# Mutating a minibinder against a CinA family protein

The target is a CinA family protein from Actinomycetes, and the sequence used here may represent just one of its domains.

Target sequence: MTRTQDLASRVGASARRSGLTVGTAESLTGGTVATALAAAPQASEWFQGSVVAYSPRVKQDVLGVTPGPVLTERCALEMARGAARLLEVDAAVSATGVGGPDPEEGEPPGTVWVAVVAPAGETCHRLALRGSPAEVVELAAEHALELLLGSLAVEDGFSEE

The binder is a 63-residue miniprotein built from strands and loops.

Starting binder sequence: DDDDDDDALVHVLVYDADTGRAVRPYVTFYVSEGTVTLDLDPGDYLVAFVYDGEIYKARVRVR

Backbone model:
Amino acid sequence: MTRTQDLASRVGASARRSGLTVGTAESLTGGTVATALAAAPQASEWFQGSVVAYSPRVKQDVLGVTPGPVLTERCALEMARGAARLLEVDAAVSATGVGGPDPEEGEPPGTVWVAVVAPAGETCHRLALRGSPAEVVELAAEHALELLLGSLAVEDGFSEE
Amino acid sequence: DDDDDDDALVHVLVYDADTGRAVRPYVTFYVSEGTVTLDLDPGDYLVAFVYDGEIYKARVRVR
């Protein structure tokens, strides 16, 4: 079982215990978070779907992201909020970032913002990932799942200790 | 994980213990940094550390 498969399985277990539904909004990760969640046990009970909003236009038109820079806390939060609204889910995780090799928006390669919206509120973390563009994308997906799991663990009342 | 990356990340999630709501700050730090500083107003908090897929929880009072 890969790391993303293991994390996604844990997300599903937590979502089922708490009776919560889950969705995603992905940019640089290209759908890999959604793939892992969809493959998890009993995904049809808690996973509603995903939006891969790779371009700024899709972020704006589909997820309601405010026009402007996309490598920001605001964009990540708006992506997660948009996904939660569109997919009608209790919790949504988003990821937007730059894998490289070149900087974007003045941000170095490896800059990734991950937001989670959930019943207990919102979080948004800036990650400084290292590696090749492909490694950054893979790590971004793993950390998005970790952050989603962490947020769901609070909803679950910390029983997964 | 077969990767020899010794710069693993820890994510810090902070919740107000009285309301149960997520609050700032949003912090991620590398384990190699050793310590992290959270700028929190006085109050009671539930702090969750997410590391390598594991969640570690602590109640914290800030005076």

The site combines a target strand, running from E122 to A128, with a helix face that extends from H143 to V154. Around them lie the target's charged R3, R10, E73 and R130, and a loop carrying F158.

Every structure and binding effect described here is a computational prediction, not a measurement. Each variant is made from the template, meaning the best design so far, and is compared with it. Mutations always refer to the binder.

## L9V

Would the L9V variant bind the target more weakly than the template, or more strongly?

Prediction: More weakly, most likely.

L9, in the binder's first strand, rests against target H143. Valine is also hydrophobic, but it is shorter and only grazes that ring, so the position seems to need leucine's reach. The starting design remains the template.

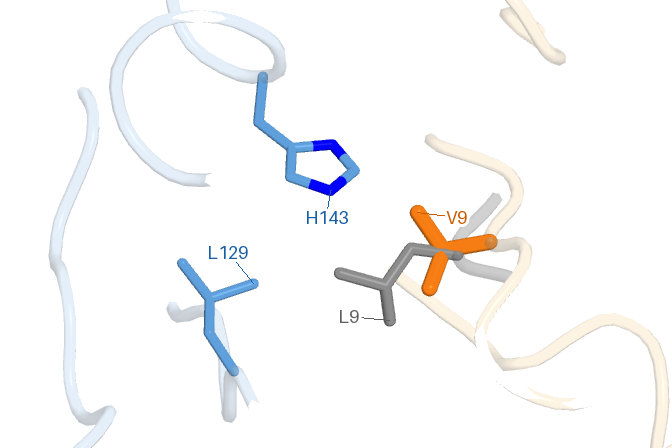
L9V beside target L129 and H143, with the old side chain in gray, the new one in orange and target residues in blue. Here and below, any dashes link polar atoms that lie close in one sampled model; some don't hold up in repeat predictions, and the text doesn't count them.

## H11N

How does the H11N variant stack up against the template on binding?

Prediction: Far behind it.

Binder H11, also in the first strand, lies against target L127, H143 and L147 and hydrogen-bonds to H143. With asparagine, the binder cannot be placed reliably on the target. Asparagine can form hydrogen bonds too, but it probably fills this partly hydrophobic spot less well than a ring does.

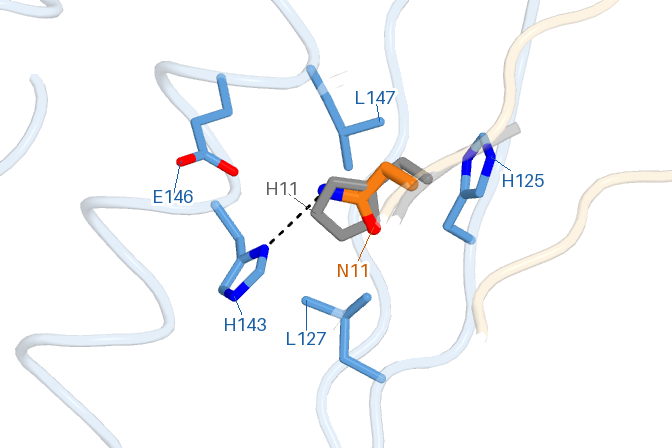
H11N among target H125, L127, H143, E146 and L147.

## V27Q

What is the binding outcome of V27Q?

Prediction: A reduction.

Position 27, in the binder's second strand, only brushes target H125, whether it holds valine or glutamine. Elsewhere, binder R21 loses its hydrogen bond to the backbone of target P119 and its packing against A120. The effect may be indirect: valine branches close to the backbone and suits strands, so replacing it could alter the binder's shape.

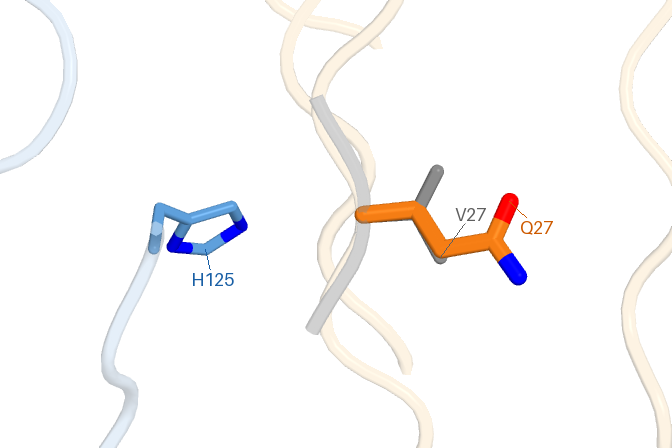
V27Q beside target H125.

## L46F

Is the effect of L46F on affinity positive, negative, or null?

Prediction: Roughly null.

L46, in the binder's third strand, leans on target F158, and phenylalanine does the same. The larger ring finds no new partner, which may be why it brings no advantage. The template keeps leucine.

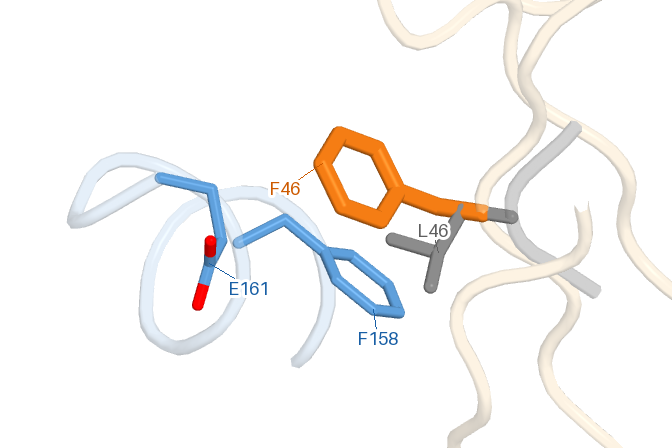
L46F near target F158 and E161.

## L9Q

Would the L9Q variant hold the target less tightly than the template does, or more tightly?

Prediction: Less tightly, most likely.

Glutamine gives up leucine's contact with target H143 and merely skims target A128 and L129. Binder D7 also loses its salt bridge to target R130, although binder D52 gains a backbone hydrogen bond to target E146. Together with L9V, this suggests that position 9 needs both length and hydrophobic character.

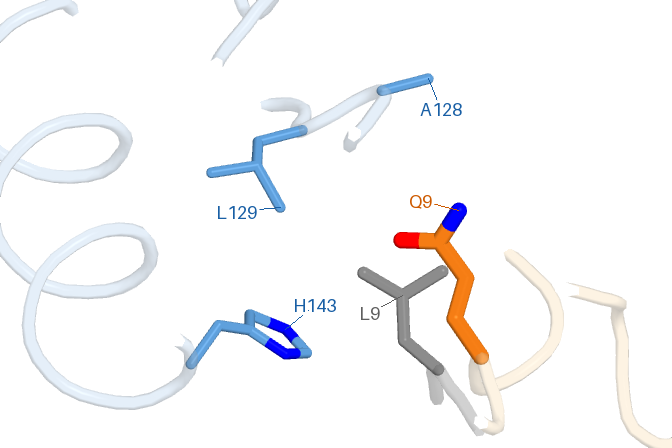
L9Q with target A128, L129 and H143.

## Y30W

How does the Y30W variant compare with the template on binding?

Prediction: Behind it.

Y30, in the binder's second strand, hydrogen-bonds to the backbone of target A128. Tryptophan lacks tyrosine's hydroxyl and settles against target R130 instead, while binder I55 picks up contact with target G150. The added packing apparently does not repay the lost hydrogen bond.

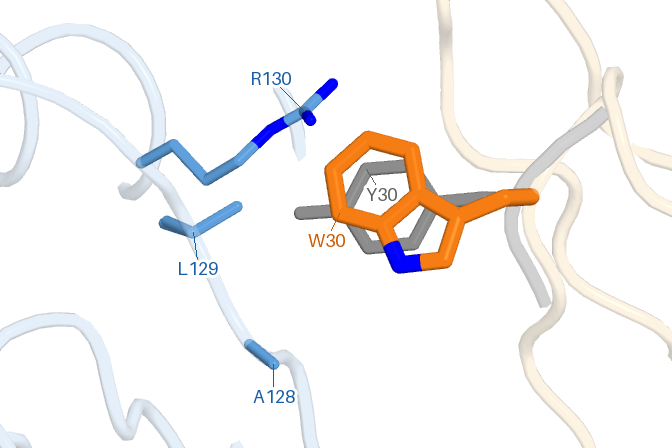
Y30W next to target A128, L129 and R130.

## V12Q

What does V12Q do to binding?

Prediction: It reduces it.

V12, in the binder's first strand, makes a backbone hydrogen bond to target H125, and glutamine preserves it. Binder L13 gains contact with target H125, while binder R21 comes away from target A120. These small shifts do not clearly explain the result.

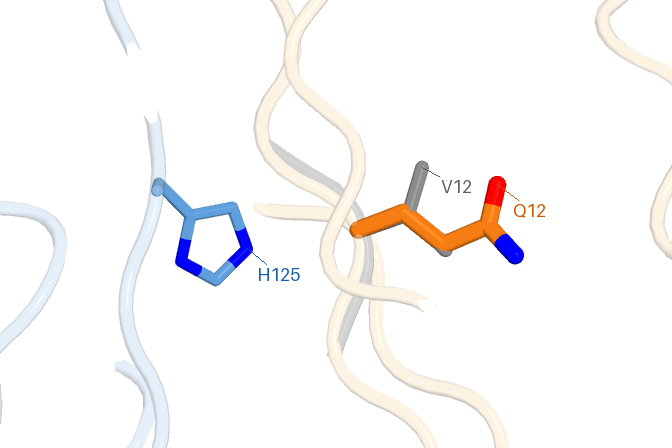
V12Q alongside target H125.

## Y26L

Does Y26L have a positive, negative, or null effect on affinity?

Prediction: Negative.

From a binder loop, Y26 lies along target T123, C124 and H125 and hydrogen-bonds to the backbone of E122. The leucine variant yields no dependable bound arrangement. A broad, flat ring probably covers this stretch of strand in a way that a smaller aliphatic side chain cannot.

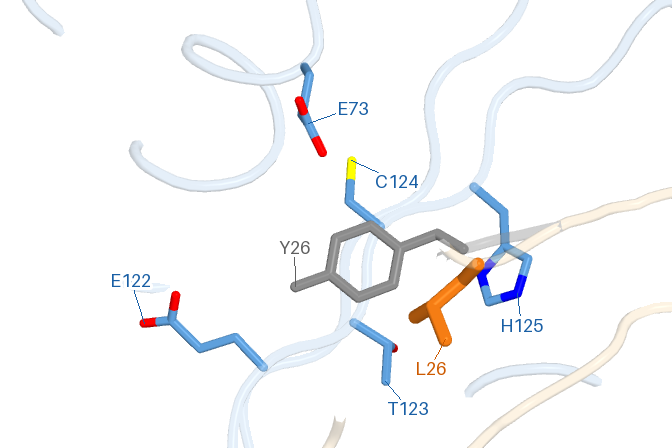
Y26L with target E73 and the strand from E122 to H125.

## K57S

Would the K57S variant be a weaker binder than the template, or a stronger one?

Prediction: Probably neither; they are roughly equal.

K57, in the binder's fourth strand, contacts target F158 and E161 and forms a salt bridge with the latter. Serine retains only the F158 contact. The bridge seems to contribute little, perhaps because E161 ends the target sequence and is likely mobile and exposed to water. Serine is not carried forward.

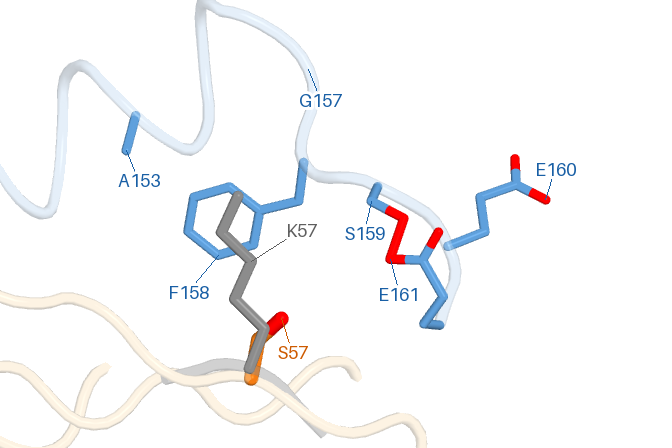
K57S near target A153 and residues G157 to E161.

## K57H

Where does the K57H variant stand against the template on binding?

Prediction: Far ahead of it.

Histidine also drops the salt bridge and stays against target F158. This time, however, the surrounding packing grows: binder A48 and I55 both reach F158, and I55 also meets target G150. Since serine removes the lysine without benefit, the gain plausibly comes from the compact ring helping this part of the sheet settle onto the target. The K57H variant becomes the template.

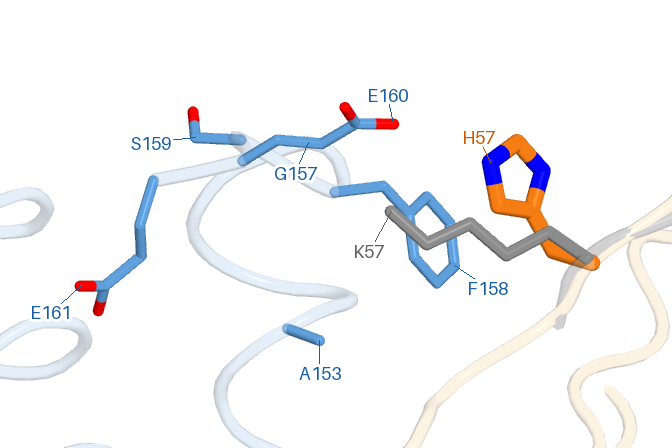
K57H with target A153 and the segment from G157 to E161, including F158.

## I55F

What is the outcome for binding with I55F?

Prediction: A large reduction.

In the template, I55 of the binder's fourth strand nestles against target L149, G150, A153 and F158. With phenylalanine, the binder's position on the target becomes uncertain. The likeliest reading is that isoleucine already fills the space against the helix, leaving too little room for a rigid ring.

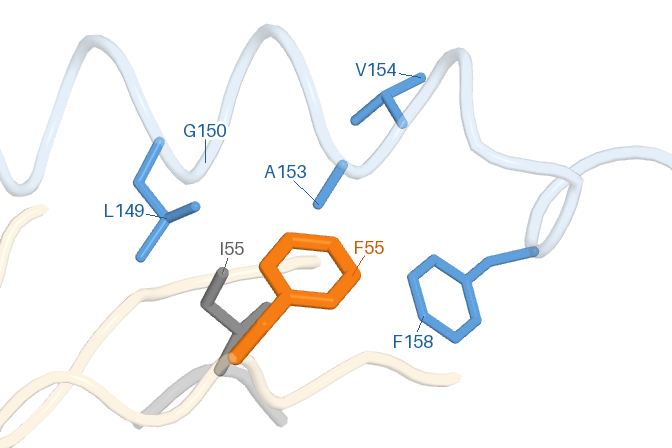
I55F among target L149, G150, A153, V154 and F158.

## Y26W

Is the effect of Y26W on affinity positive, negative, or null?

Prediction: Positive.

Tryptophan loses tyrosine's hydrogen bond to the backbone of target E122. It keeps the packing along target T123, C124 and H125, however, and extends it to E73, L77 and E122. Leucine, tyrosine and tryptophan fare progressively better here, which suggests that this patch rewards a wide aromatic surface. Y26W is carried forward, making the template K57H+Y26W.

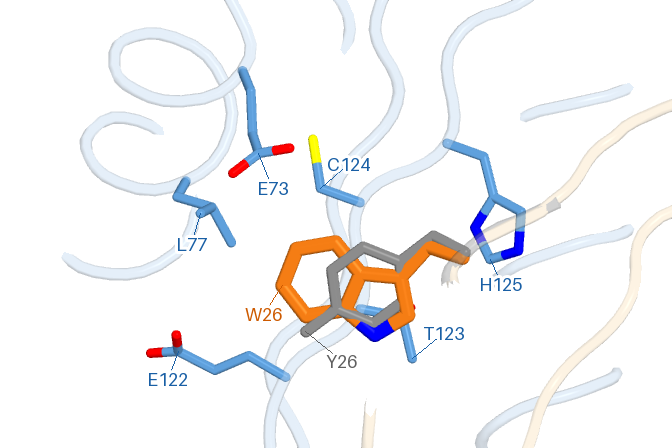
Y26W with target E73, L77 and the strand from E122 to H125.

## H11F

Would the H11F variant bind more weakly than the template, or more strongly?

Prediction: More weakly, most likely.

Phenylalanine keeps histidine's packing partners and adds target H125, but it cannot hydrogen-bond to target H143. Target H125 exchanges its contacts with binder V12 and W26 for hydrogen bonds with binder V27 and T28. Binder W26 gains a hydrogen bond to the backbone of target E122, and binder D7 loses its salt bridge to target R130. Read alongside H11N, this suggests that position 11 needs a ring and a polar group together.

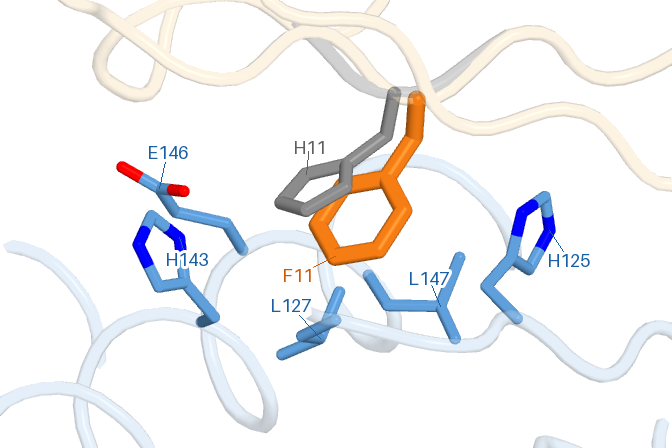
H11F among target H125, L127, H143, E146 and L147.

## D7N

How does the D7N variant stack up against the template on binding?

Prediction: Far behind it.

D7, in the binder's acidic opening loop, forms a salt bridge with target R130. Asparagine has nearly the same shape but no charge, and the variant gives no trustworthy model of the complex. The negative charge is therefore probably what matters.

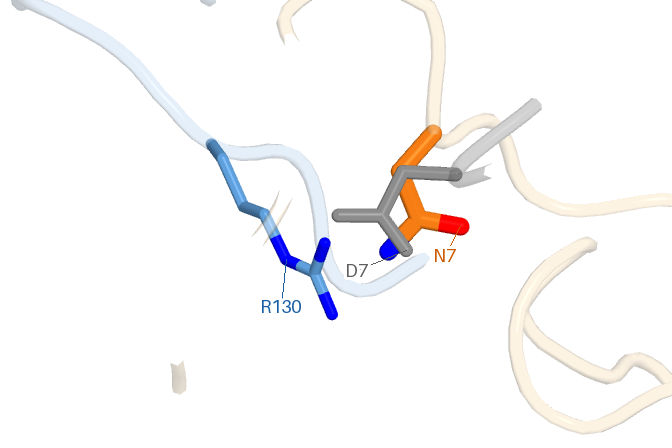
D7N near target R130, with the variant overlaid on the template's pose.

## R24Q

What is the binding outcome of R24Q?

Prediction: A large reduction.

R24 reaches from a binder loop to form a salt bridge with target E73, which the shorter, neutral glutamine hardly contacts. Target H125 switches its hydrogen bonding from binder V12 to V27 and T28, and binder G53 gains a backbone hydrogen bond to target E146. These new bonds do not appear to make up for the lost charge pair.

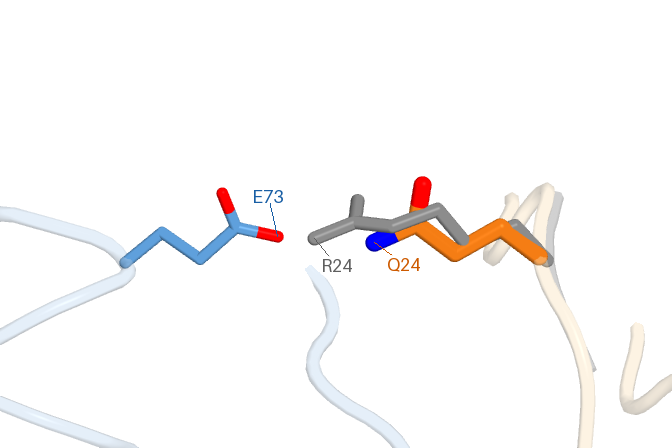
R24Q beside target E73.

## V27L

Is the change in affinity with V27L positive, negative, or null?

Prediction: Strongly negative.

Leucine, like valine, makes only glancing contact with target H125, so the contacts do not explain the drop. Both leucine and glutamine are longer than valine and lack its branch next to the backbone. They may fit the binder's own sheet less well, and the template keeps valine.

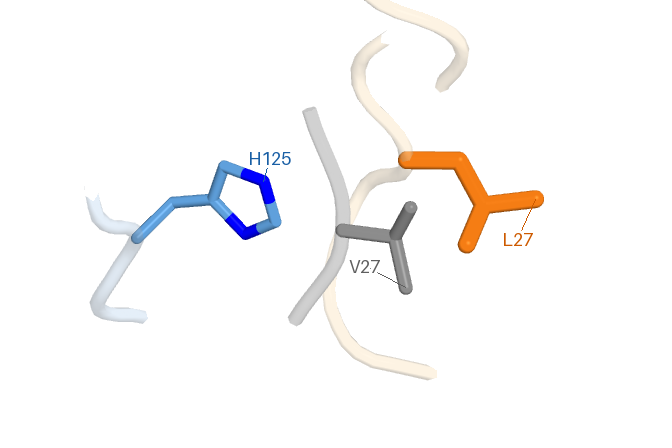
V27L beside target H125.

## The final design

The best design is K57H+Y26W, which is predicted to bind far better than the starting design and has a confidently modelled interface.

Final binder sequence: DDDDDDDALVHVLVYDADTGRAVRPWVTFYVSEGTVTLDLDPGDYLVAFVYDGEIYHARVRVR

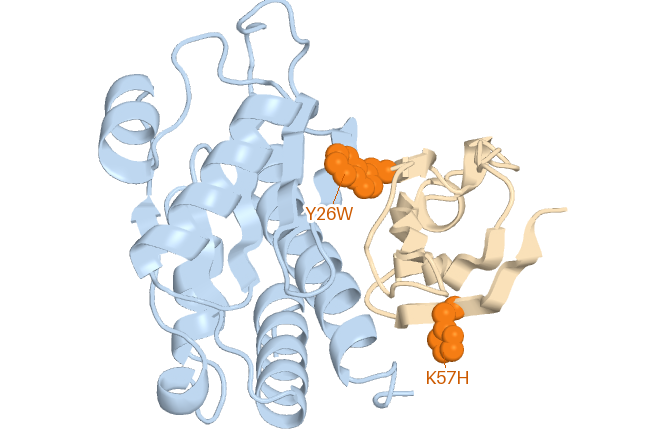
The whole final complex, with the target in pale blue, the binder in pale orange and the changed side chains, W26 and H57, as orange spheres.

## What this target wants from a binder

The predictions favor close packing on both the strand and the helix of the site. Over target E122 to H125, they favor a broad aromatic side chain at binder position 26, with tryptophan the best of those tried. Around target F158 and the adjoining helix, they favor histidine at binder position 57 and isoleucine at 55. Near target H143, they prefer leucine's hydrophobic reach at binder position 9 and histidine's hydrogen-bonding ring at 11.

Among the polar contacts, the predictions favor a negative charge at binder position 7 facing target R130, a positive charge at 24 facing target E73, and tyrosine at 30 for the backbone of target A128. The salt bridge to target E161 appears dispensable.

The changes to avoid, on this evidence, are neutralizing binder D7 or R24 and swapping the strand valines at binder positions 12 and 27 for longer side chains. Extra bulk also calls for caution: a larger aromatic side chain is predicted to help at binder position 26, to make little difference at 46, and to weaken binding at 11, 30 and 55.